# Reading the interface between a minibinder and a DUF6891 protein

A tryptophan is the landmark of this site. It sits in a helical part of the target, a DUF6891 domain-containing protein from Leucobacter, near a leucine, a tyrosine and some glutamates. The rest of the site is made of strands and loops, and the binder is a helical miniprotein of 84 residues.

Target sequence: MTEQAAAPVSTLAPAFAALGEIGVLAREAFPCCGSCGDAEIGAARDDSRVWRGYLFFDTQDAGNIAWDGDTHVSYGAFLDAYVTGDEWESLPEAAQESRYAEIVTALLLDEVFPVLERHGVTVTWNRDLATRVLLSGVALLEP

Starting binder: QYGISFEELLELIREANIKRLAQFAREVADYAGLNSHFFERRLKRAEERDDREAVEEILVKIFKKGNFSEEQKEKIFRLAEALQ

A model of the two together, with the target as the first chain:
Amino acid sequence: MTEQAAAPVSTLAPAFAALGEIGVLAREAFPCCGSCGDAEIGAARDDSRVWRGYLFFDTQDAGNIAWDGDTHVSYGAFLDAYVTGDEWESLPEAAQESRYAEIVTALLLDEVFPVLERHGVTVTWNRDLATRVLLSGVALLEP
Amino acid sequence: QYGISFEELLELIREANIKRLAQFAREVADYAGLNSHFFERRLKRAEERDDREAVEEILVKIFKKGNFSEEQKEKIFRLAEALQ
């Protein structure tokens, strides 16, 4: 039981906790590779609230904080907070892509980025969902 | 001078089943530093529908957005060869 309360990894921890309060599941140094992120991060949800989206950097990205003071985060939305499975499957593929892009873009710009910026994090994003978001002005915490 | 031709890459992976092709796309996106999760839902749907053309379209998008070093290009070719 000595490892129950894992220490925060970086100065992003307070911002990530604040994201949790608005239903965004945020994880530091997430141990999964980027390609498995949706399945793994979705399984990390608990029933304490309605989870609307997620954001994480993996263990390799944590290394960049030590060298450059920044990290790239992967992100997405939990669709079950926005649409039913039946509603989603009724949409043509192009409409599904547009709907998901709308949901994620609004979540990031209107809610996630303001929280990060209030905590002193600099956010850089080209508004392309295929690219990661750069978080700057961060540092690893000493052990 | 080494470069990945999309047509050559498609020829290398022509015989791969759709599940292996989709996994290849995931690995390439990770190598490019892209948000590979963004592609995951479309890849899963393409697999479920046995829609190879959809997976190839996703690979085109990844290839266009990727900023591959020469070392990354070599690795991608080796992965594609292993799919045969």

The binder's third helix and the loop leading into it supply most of the starting contacts, with Arg41 lying against the target's Leu79, Trp88 and Tyr100. Every structure and binding outcome here is a computed prediction, and none comes from an assay. Each trial makes one or more substitutions in the best binder so far, the parent, and is compared with it.

## Trial 1: Leu34Phe and Ser36Glu

Under Leu34Phe and Ser36Glu, binding to the target is predicted to be worse. In the parent, Leu34 sits in the loop before helix 3 and grazes the target's Ala130, Thr131 and Arg132, while Ser36 begins the helix and just reaches the target's Gly34 and Ser35. The variant cannot be placed reliably, so there are no new contacts to read. Both side chains grow and one gains a charge, which may crowd this turn, but either could be responsible. The starting binder remains the parent.

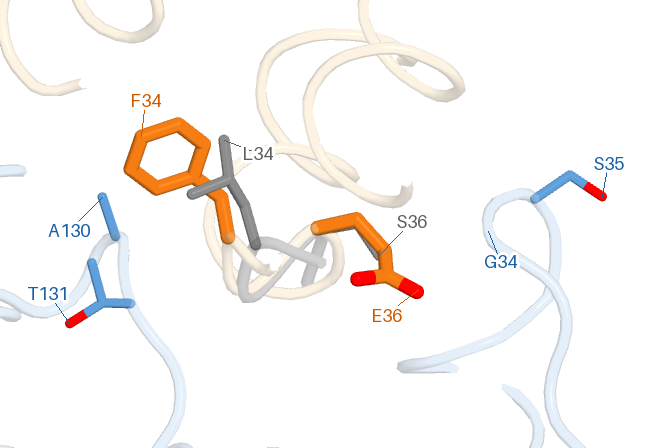
Leu34Phe and Ser36Glu near the target's Gly34, Ser35, Ala130 and Thr131, with old side chains gray, new ones orange and target residues blue. Dashes in these pictures mark polar contacts in a single prediction; the text goes by what most predictions agree on, which may be fewer bonds.

## Trial 2: Arg26Gln, Leu34Met and Arg42Met

Together, Arg26Gln, Leu34Met and Arg42Met are expected to leave the complex about as stable as before. On helix 2, Gln26 gives up the arginine's contact with the target's Ser35, and in the loop Met34 stays as peripheral as the leucine was. On helix 3, Met42 trades salt bridges to the target's Glu93 and Glu97 for a glancing touch on Glu97. The binder's His37 also loses its hydrogen bond to the backbone of the target's Asp38. Those salt bridges may be worth little, as exposed ion pairs often are, although the substitutions could be offsetting one another. None is kept.

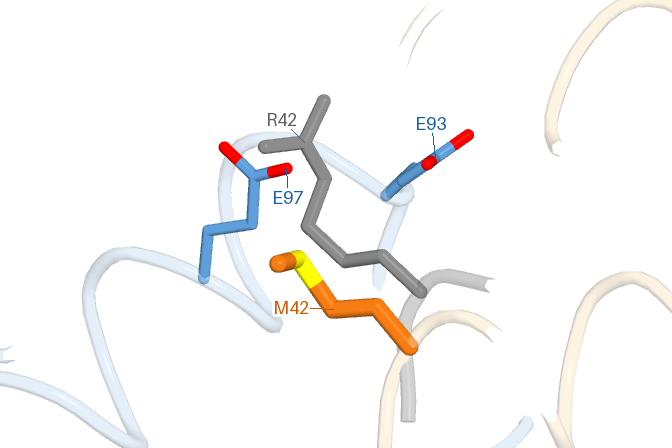
Arg42Met beside the target's Glu93 and Glu97.

## Trial 3: Phe38Tyr

The binder bearing Phe38Tyr is predicted to hold the target better than the parent does. On helix 3, either ring rests against Leu129 and Ala130 in a target loop, and the added hydroxyl shows no hydrogen bond of its own. The gain appears nearby, where the binder's Asn35 now hydrogen-bonds to the backbone of the target's Tyr75. Tyrosine may seat this end of the helix more favorably while preserving the aromatic contact. Tyr38 is carried forward.

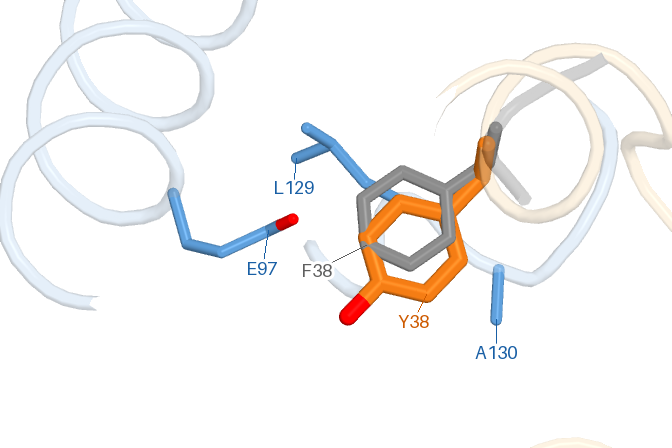
Phe38Tyr with the target's Glu97, Leu129 and Ala130.

## Trial 4: Tyr2Leu, His37Gly and Arg41Phe

In the variant with Tyr2Leu, His37Gly and Arg41Phe, predicted recognition of the target improves. Position 2, in the N-terminal loop, has no consistent contact before or after. His37 had hydrogen-bonded to the backbone of the target's Gly34 and Asp38 and leaned on neighbors including Tyr54 and Phe56; Gly37 has just a backbone hydrogen bond to Asp38. Further along helix 3, Arg41 had paired with the target's Glu97 and touched Tyr100, whereas Phe41 nestles among Leu79, Trp88, Glu97 and Tyr100.

The binder's Ser36 and Glu40 also pick up the target's Asp38, though the binder's Asp30 comes close to the like-charged target Asp58. A phenyl ring suits the largely hydrophobic patch around Trp88, and glycine may let the helix approach more closely, but the credit cannot be divided. All three substitutions enter the parent.

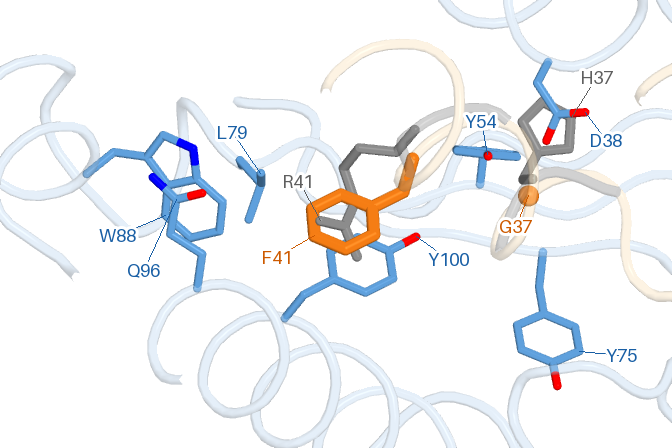
His37Gly and Arg41Phe with target residues including Asp38, Tyr54, Leu79, Trp88 and Tyr100.

## Trial 5: Tyr38Leu

Tyr38Leu comes out as strongly affinity-lowering in the prediction. Leucine still reaches the target's Leu129 and Ala130, but the binder's neighboring Phe39 loses its contact with Ala130. Hydrophobicity alone therefore seems insufficient, and a flat ring may be needed to hold this turn of helix against the target loop. Tyr38 stays.

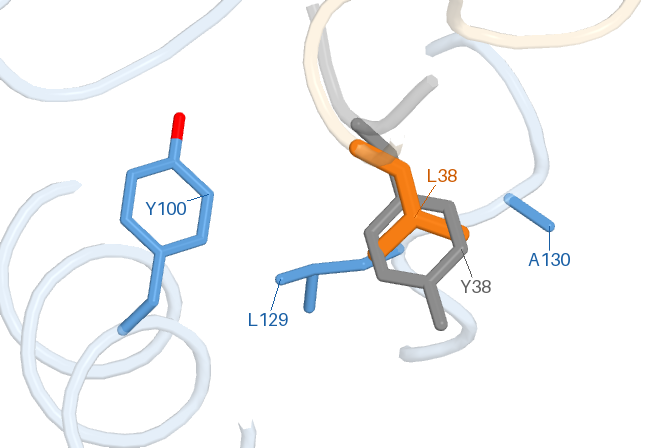
Tyr38Leu with the target's Tyr100, Leu129 and Ala130.

## Trial 6: Phe39Asn, Arg42Glu and Lys65Arg

Compared with the parent, the combination of Phe39Asn, Arg42Glu and Lys65Arg is predicted to reduce affinity sharply. In the parent, Phe39 and Lys65, the latter on helix 4, both touch the target's Ala130. Lys65 also forms a salt bridge with the target's Asp128, and Arg42 with Glu97. No dependable arrangement emerges for the variant. Losing a hydrophobic ring and pointing a glutamate toward a glutamate are both plausible causes, and even the conservative Lys65Arg cannot be judged separately. All three are dropped.

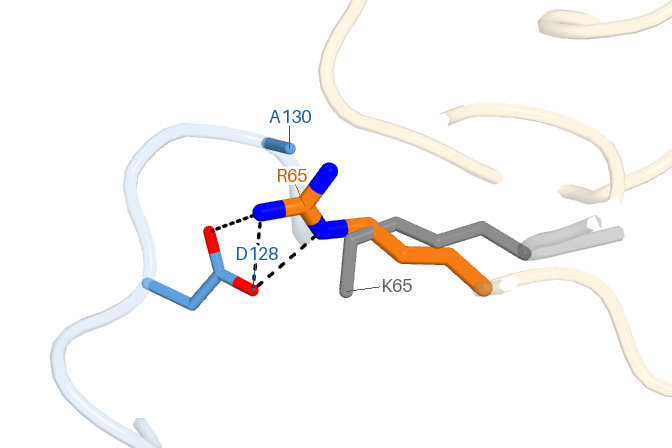
Lys65Arg beside the target's Asp128 and Ala130.

## Trial 7: Phe39Lys

With Phe39Lys, modelled binding is much worse. The lysine finds no lasting partner where the ring had covered the target's Ala130. At the target's Arg132, the backbone hydrogen bond from the binder's Gly33 disappears, and a new salt bridge from Asp30 does not make up the loss. Position 39 appears to need a nonpolar surface, which would also fit the preceding result with asparagine. The parent keeps Phe39.

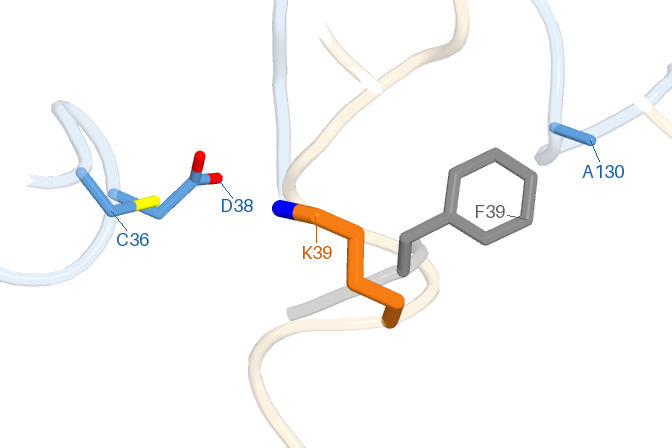
Phe39Lys with the target's Cys36, Asp38 and Ala130.

## Trial 8: Tyr38Ile

Tyr38Ile is expected to weaken the complex greatly. Like leucine, isoleucine keeps contact with the target's Leu129 and Ala130 while the binder's Phe39 comes away from Ala130. On helix 2, Arg26 gains the target's Cys36 and Asp30 loses the target's Ser35. The same effect on Phe39 from both aliphatic residues strengthens the inference that an aromatic ring at 38 positions its neighbor. Tyrosine is retained.

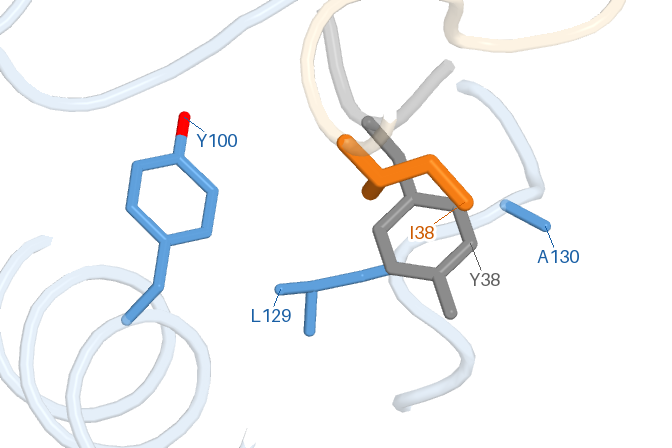
Tyr38Ile with the target's Tyr100, Leu129 and Ala130.

## Trial 9: Gln1Asn

The binder bearing Gln1Asn is predicted to bind more tightly than the parent. Neither amide at the N-terminus makes a persistent contact with the target. Elsewhere, the binder's Ser36 gains a backbone hydrogen bond to the target's Ser74, Arg45 gains a hydrogen bond to the target's Gln96, and Asp30 loses touch with the target's Ser35. The contacts do not explain how so remote a substitution does this. Asn1 is carried forward.

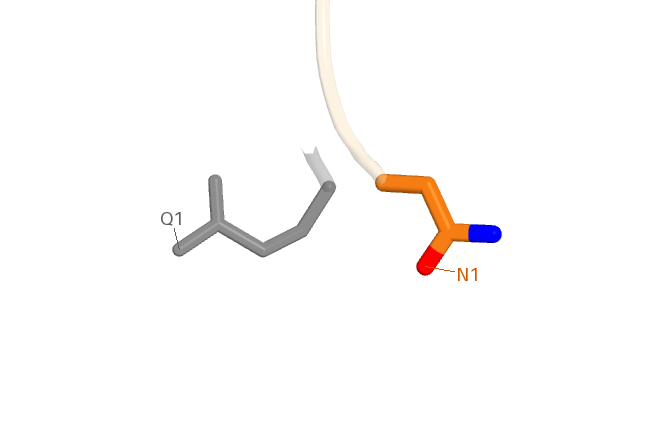
Gln1Asn, with no target residue close enough to be drawn.

## Trial 10: Glu48Arg

In the Glu48Arg variant, computed recognition of the target is poorer. Position 48 lies late in helix 3, and neither side chain engages the target consistently. The binder's Arg45 gains contact with the target's Glu93, but Ser36 loses its hydrogen bonds to the target's Ser74 and Phe41 slips off Leu79. Reversing the charge may shift the helix, though no direct contact accounts for it. Glu48 stays.

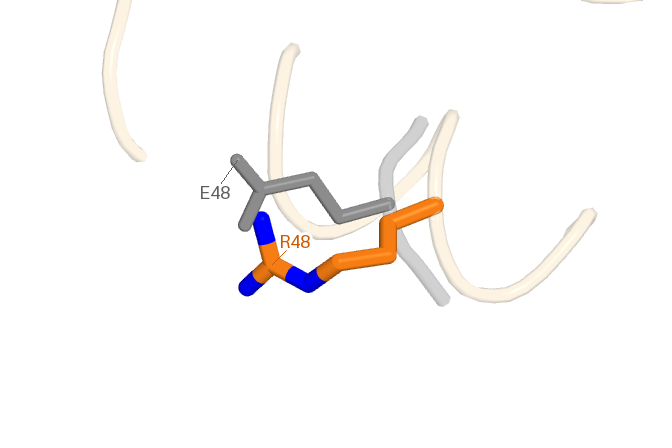
Glu48Arg, with no target residue near enough to show.

## Trial 11: Phe41Trp

The prediction marks Phe41Trp as substantially affinity-lowering. The indole keeps the target's Trp88, Glu97 and Tyr100 and adds Gln96, but no longer reaches Leu79. The binder also loses the hydrogen bonds from Ser36 to the target's Ser74 and the salt bridge from Arg45 to the target's Glu97. The larger ring probably fits this patch less well and displaces the helix. Phe41 remains.

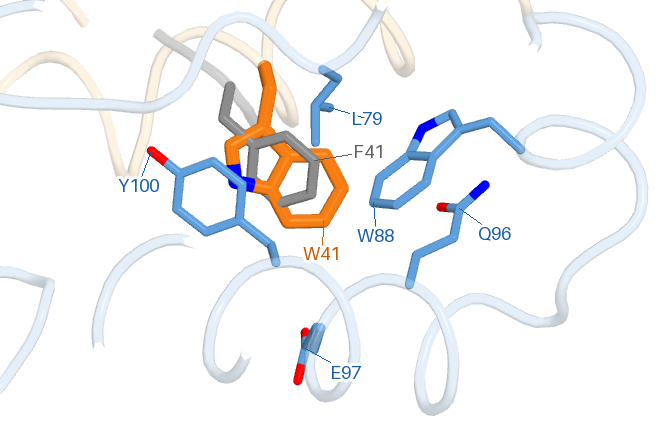
Phe41Trp among the target's Leu79, Trp88, Gln96, Glu97 and Tyr100.

## Trial 12: Asn35Gly and Phe41Ile

Asn35Gly with Phe41Ile is predicted to reduce affinity far below the parent's. From its loop, the binder's Asn35 hydrogen-bonds to the backbone of the target's Tyr75 and Leu129 and fits against Tyr75, Ala130, Thr131 and Arg132. Glycine retains only the main-chain hydrogen bond with Ala130. Ile41 touches the target's Leu79 and Tyr100 but misses Trp88 and Glu97.

Ser36 again lets go of the target's Ser74, and the target's Arg132 exchanges the binder's Gly33 for Asp30 and Leu34. Both substitutions remove contacts, so neither can take the blame alone, and neither is kept.

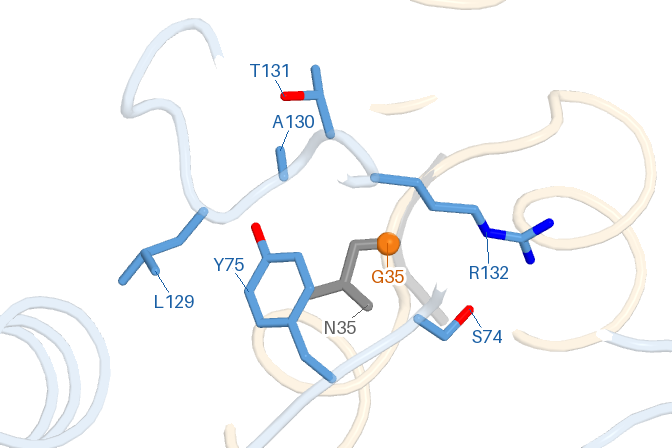
Asn35Gly with the target's Ser74, Tyr75 and Leu129 through Arg132.

## Trial 13: Asn35Glu

Under Asn35Glu, predicted binding is far worse. The variant has no trustworthy placement on the target, so the explanation rests on the parent. The asparagine amide can donate hydrogen bonds to the backbone carbonyls of the target's Tyr75 and Leu129. Glutamate is longer, charged and unable to donate, which probably makes it a poor fit here. Asn35 stays.

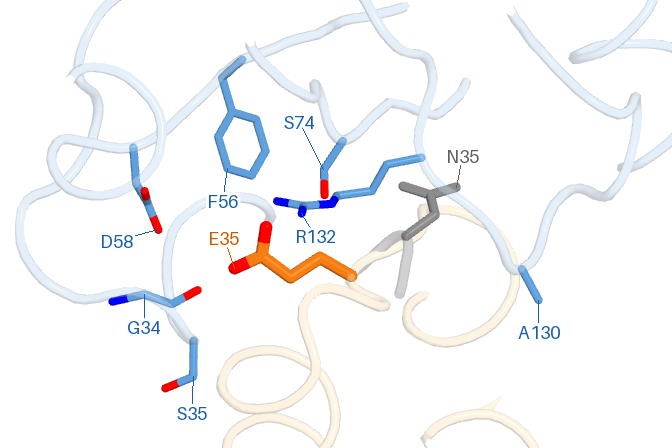
Asn35Glu, laid onto the parent's pose, with target residues including Phe56, Asp58, Ser74, Ala130 and Arg132.

## Trial 14: Ser36Asn

Ser36Asn is expected to leave the complex much weaker. Serine hydrogen-bonds to the target's Asp38 and Ser74, the latter through its backbone as well, whereas asparagine merely brushes the target's Ser35, Asp38 and Arg132. Further down the helix, the binder's Arg45 and Arg49 lose their salt bridges to the target's Glu97 and Glu93. There seems to be room only for a small polar group, which would fit the earlier result with glutamate too. Ser36 is retained.

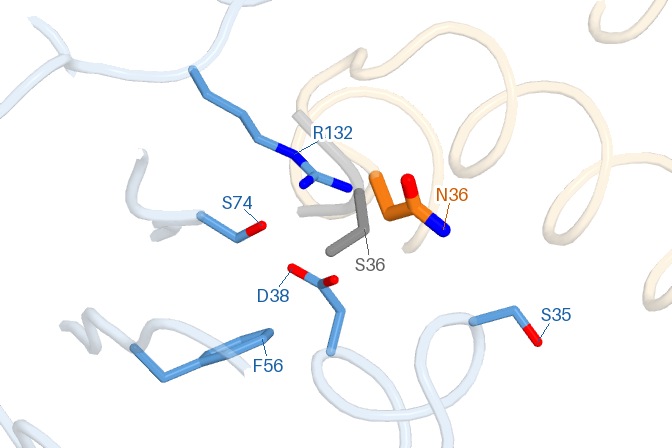
Ser36Asn with the target's Ser35, Asp38, Phe56, Ser74 and Arg132.

## Trial 15: Glu40Asn and Lys73Tyr

The binder bearing Glu40Asn and Lys73Tyr is predicted to grip the target better than the parent does. On helix 3, Asn40 lies against the target's Asp38 as the glutamate did, but without the like charge. Position 73, on helix 5, stays clear of the target in both forms. On helix 2, Gln23 moves its hydrogen bond to the backbone of the target's Ser35, Arg26 settles against that serine, and Asp30 meets the target's Cys33. Relief of repulsion is a reasonable reading, although Asn40 is not tested alone. Both substitutions are carried forward.

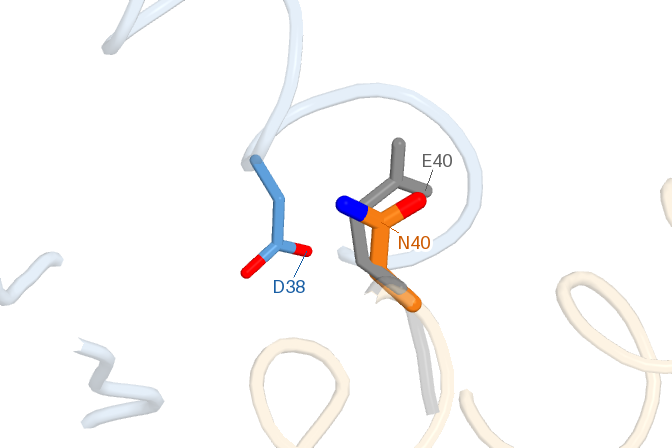
Glu40Asn beside the target's Asp38.

## Trial 16: Glu48Arg

When Glu48Arg is made in this newer parent, predicted recognition is much poorer. The glutamate has no regular partner on the target, while Arg48 now forms a salt bridge with the target's Glu89, and Arg45 adds one with Glu93. However, the binder's Gln23, Arg26 and Asp30 lose their newly gained contacts with the target's Ser35 and Cys33. In both backgrounds, arginine here comes with losses elsewhere, suggesting that it disturbs how the binder sits. Glu48 is kept.

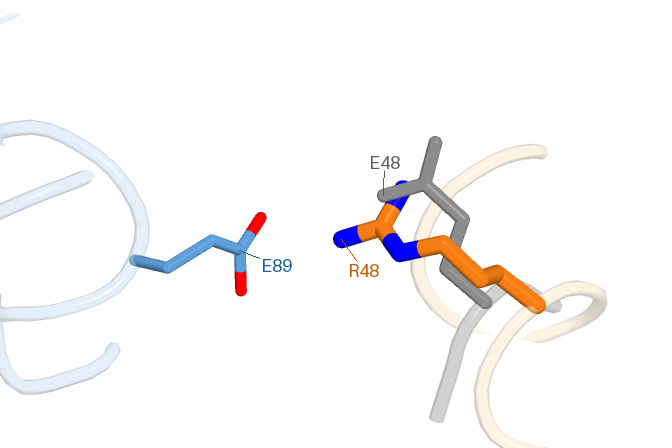
Glu48Arg beside the target's Glu89.

## Trial 17: Asn35Ser

Asn35Ser is computed to be strongly affinity-lowering. Serine preserves much of the asparagine's network, including the hydrogen bonds to the target's Leu129 and Ala130. It misses the hydrogen bond to the target's Tyr75 and the contact with Arg132, and helix 2 loses the same contacts as in the previous trial. Taken with glycine and glutamate, this suggests that the position needs both the reach and the donor capacity of asparagine. The parent is unchanged.

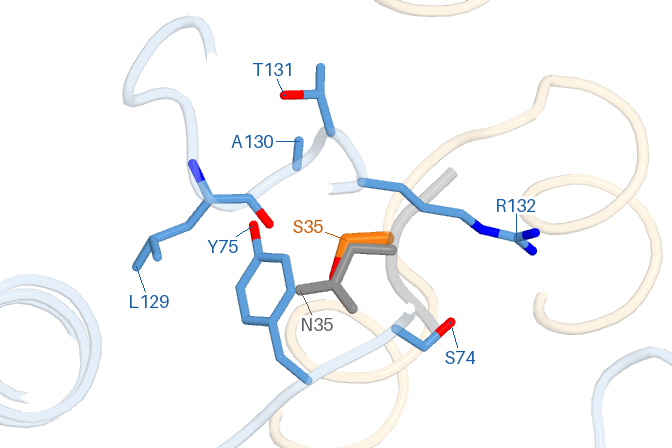
Asn35Ser with the target's Ser74, Tyr75 and Leu129 through Arg132.

## The final design

The best binder is the one from trial 15, carrying Gln1Asn, Tyr2Leu, His37Gly, Phe38Tyr, Glu40Asn, Arg41Phe and Lys73Tyr. It is predicted to bind far better than the starting binder, and its interface is modelled with confidence.

Final binder: NLGISFEELLELIREANIKRLAQFAREVADYAGLNSGYFNFRLKRAEERDDREAVEEILVKIFKKGNFSEEQYEKIFRLAEALQ

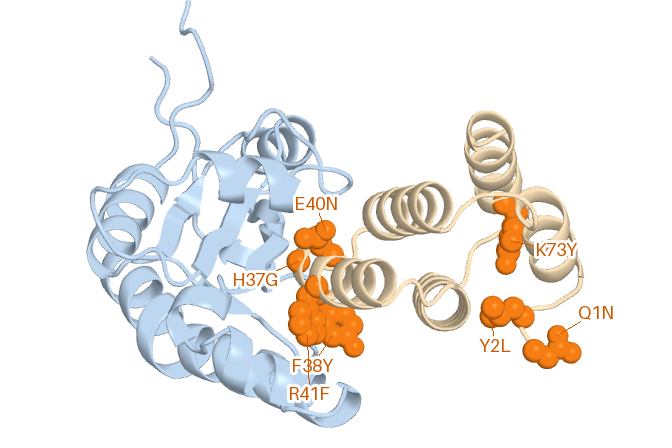
The whole final complex, with the target pale blue, the binder pale orange and the side chains that differ from the start as orange spheres.

## What this target wants from a binder

The predictions favor an interface carried by binder positions 35 to 41. Asparagine at 35 links the backbone of the target's Tyr75 and Leu129, and a small serine at 36 joins the target's Asp38 and Ser74. Position 38 favors an aromatic ring, preferably tyrosine, against the target's Leu129 and Ala130, with a nonpolar phenylalanine beside it at 39. At 41, phenylalanine spans the target's Leu79, Trp88 and Tyr100. Glycine at 37 and a neutral asparagine at 40 appear to suit the target's Asp38, though each arrives with other substitutions.

Around this core, helix 2 rests on the target's Cys33 to Ser35, and the binder's Arg42, Arg49 and Lys65 pair with the target's Glu97, Glu93 and Asp128. None of these salt bridges is shown to be essential, and the new ones at 30 and 48 do not compensate for contacts lost elsewhere. The predictions argue against glutamate, serine and probably glycine at 35, larger residues at 36, aliphatic residues at 38, lysine and probably other polar residues at 39, tryptophan at 41 and arginine at 48.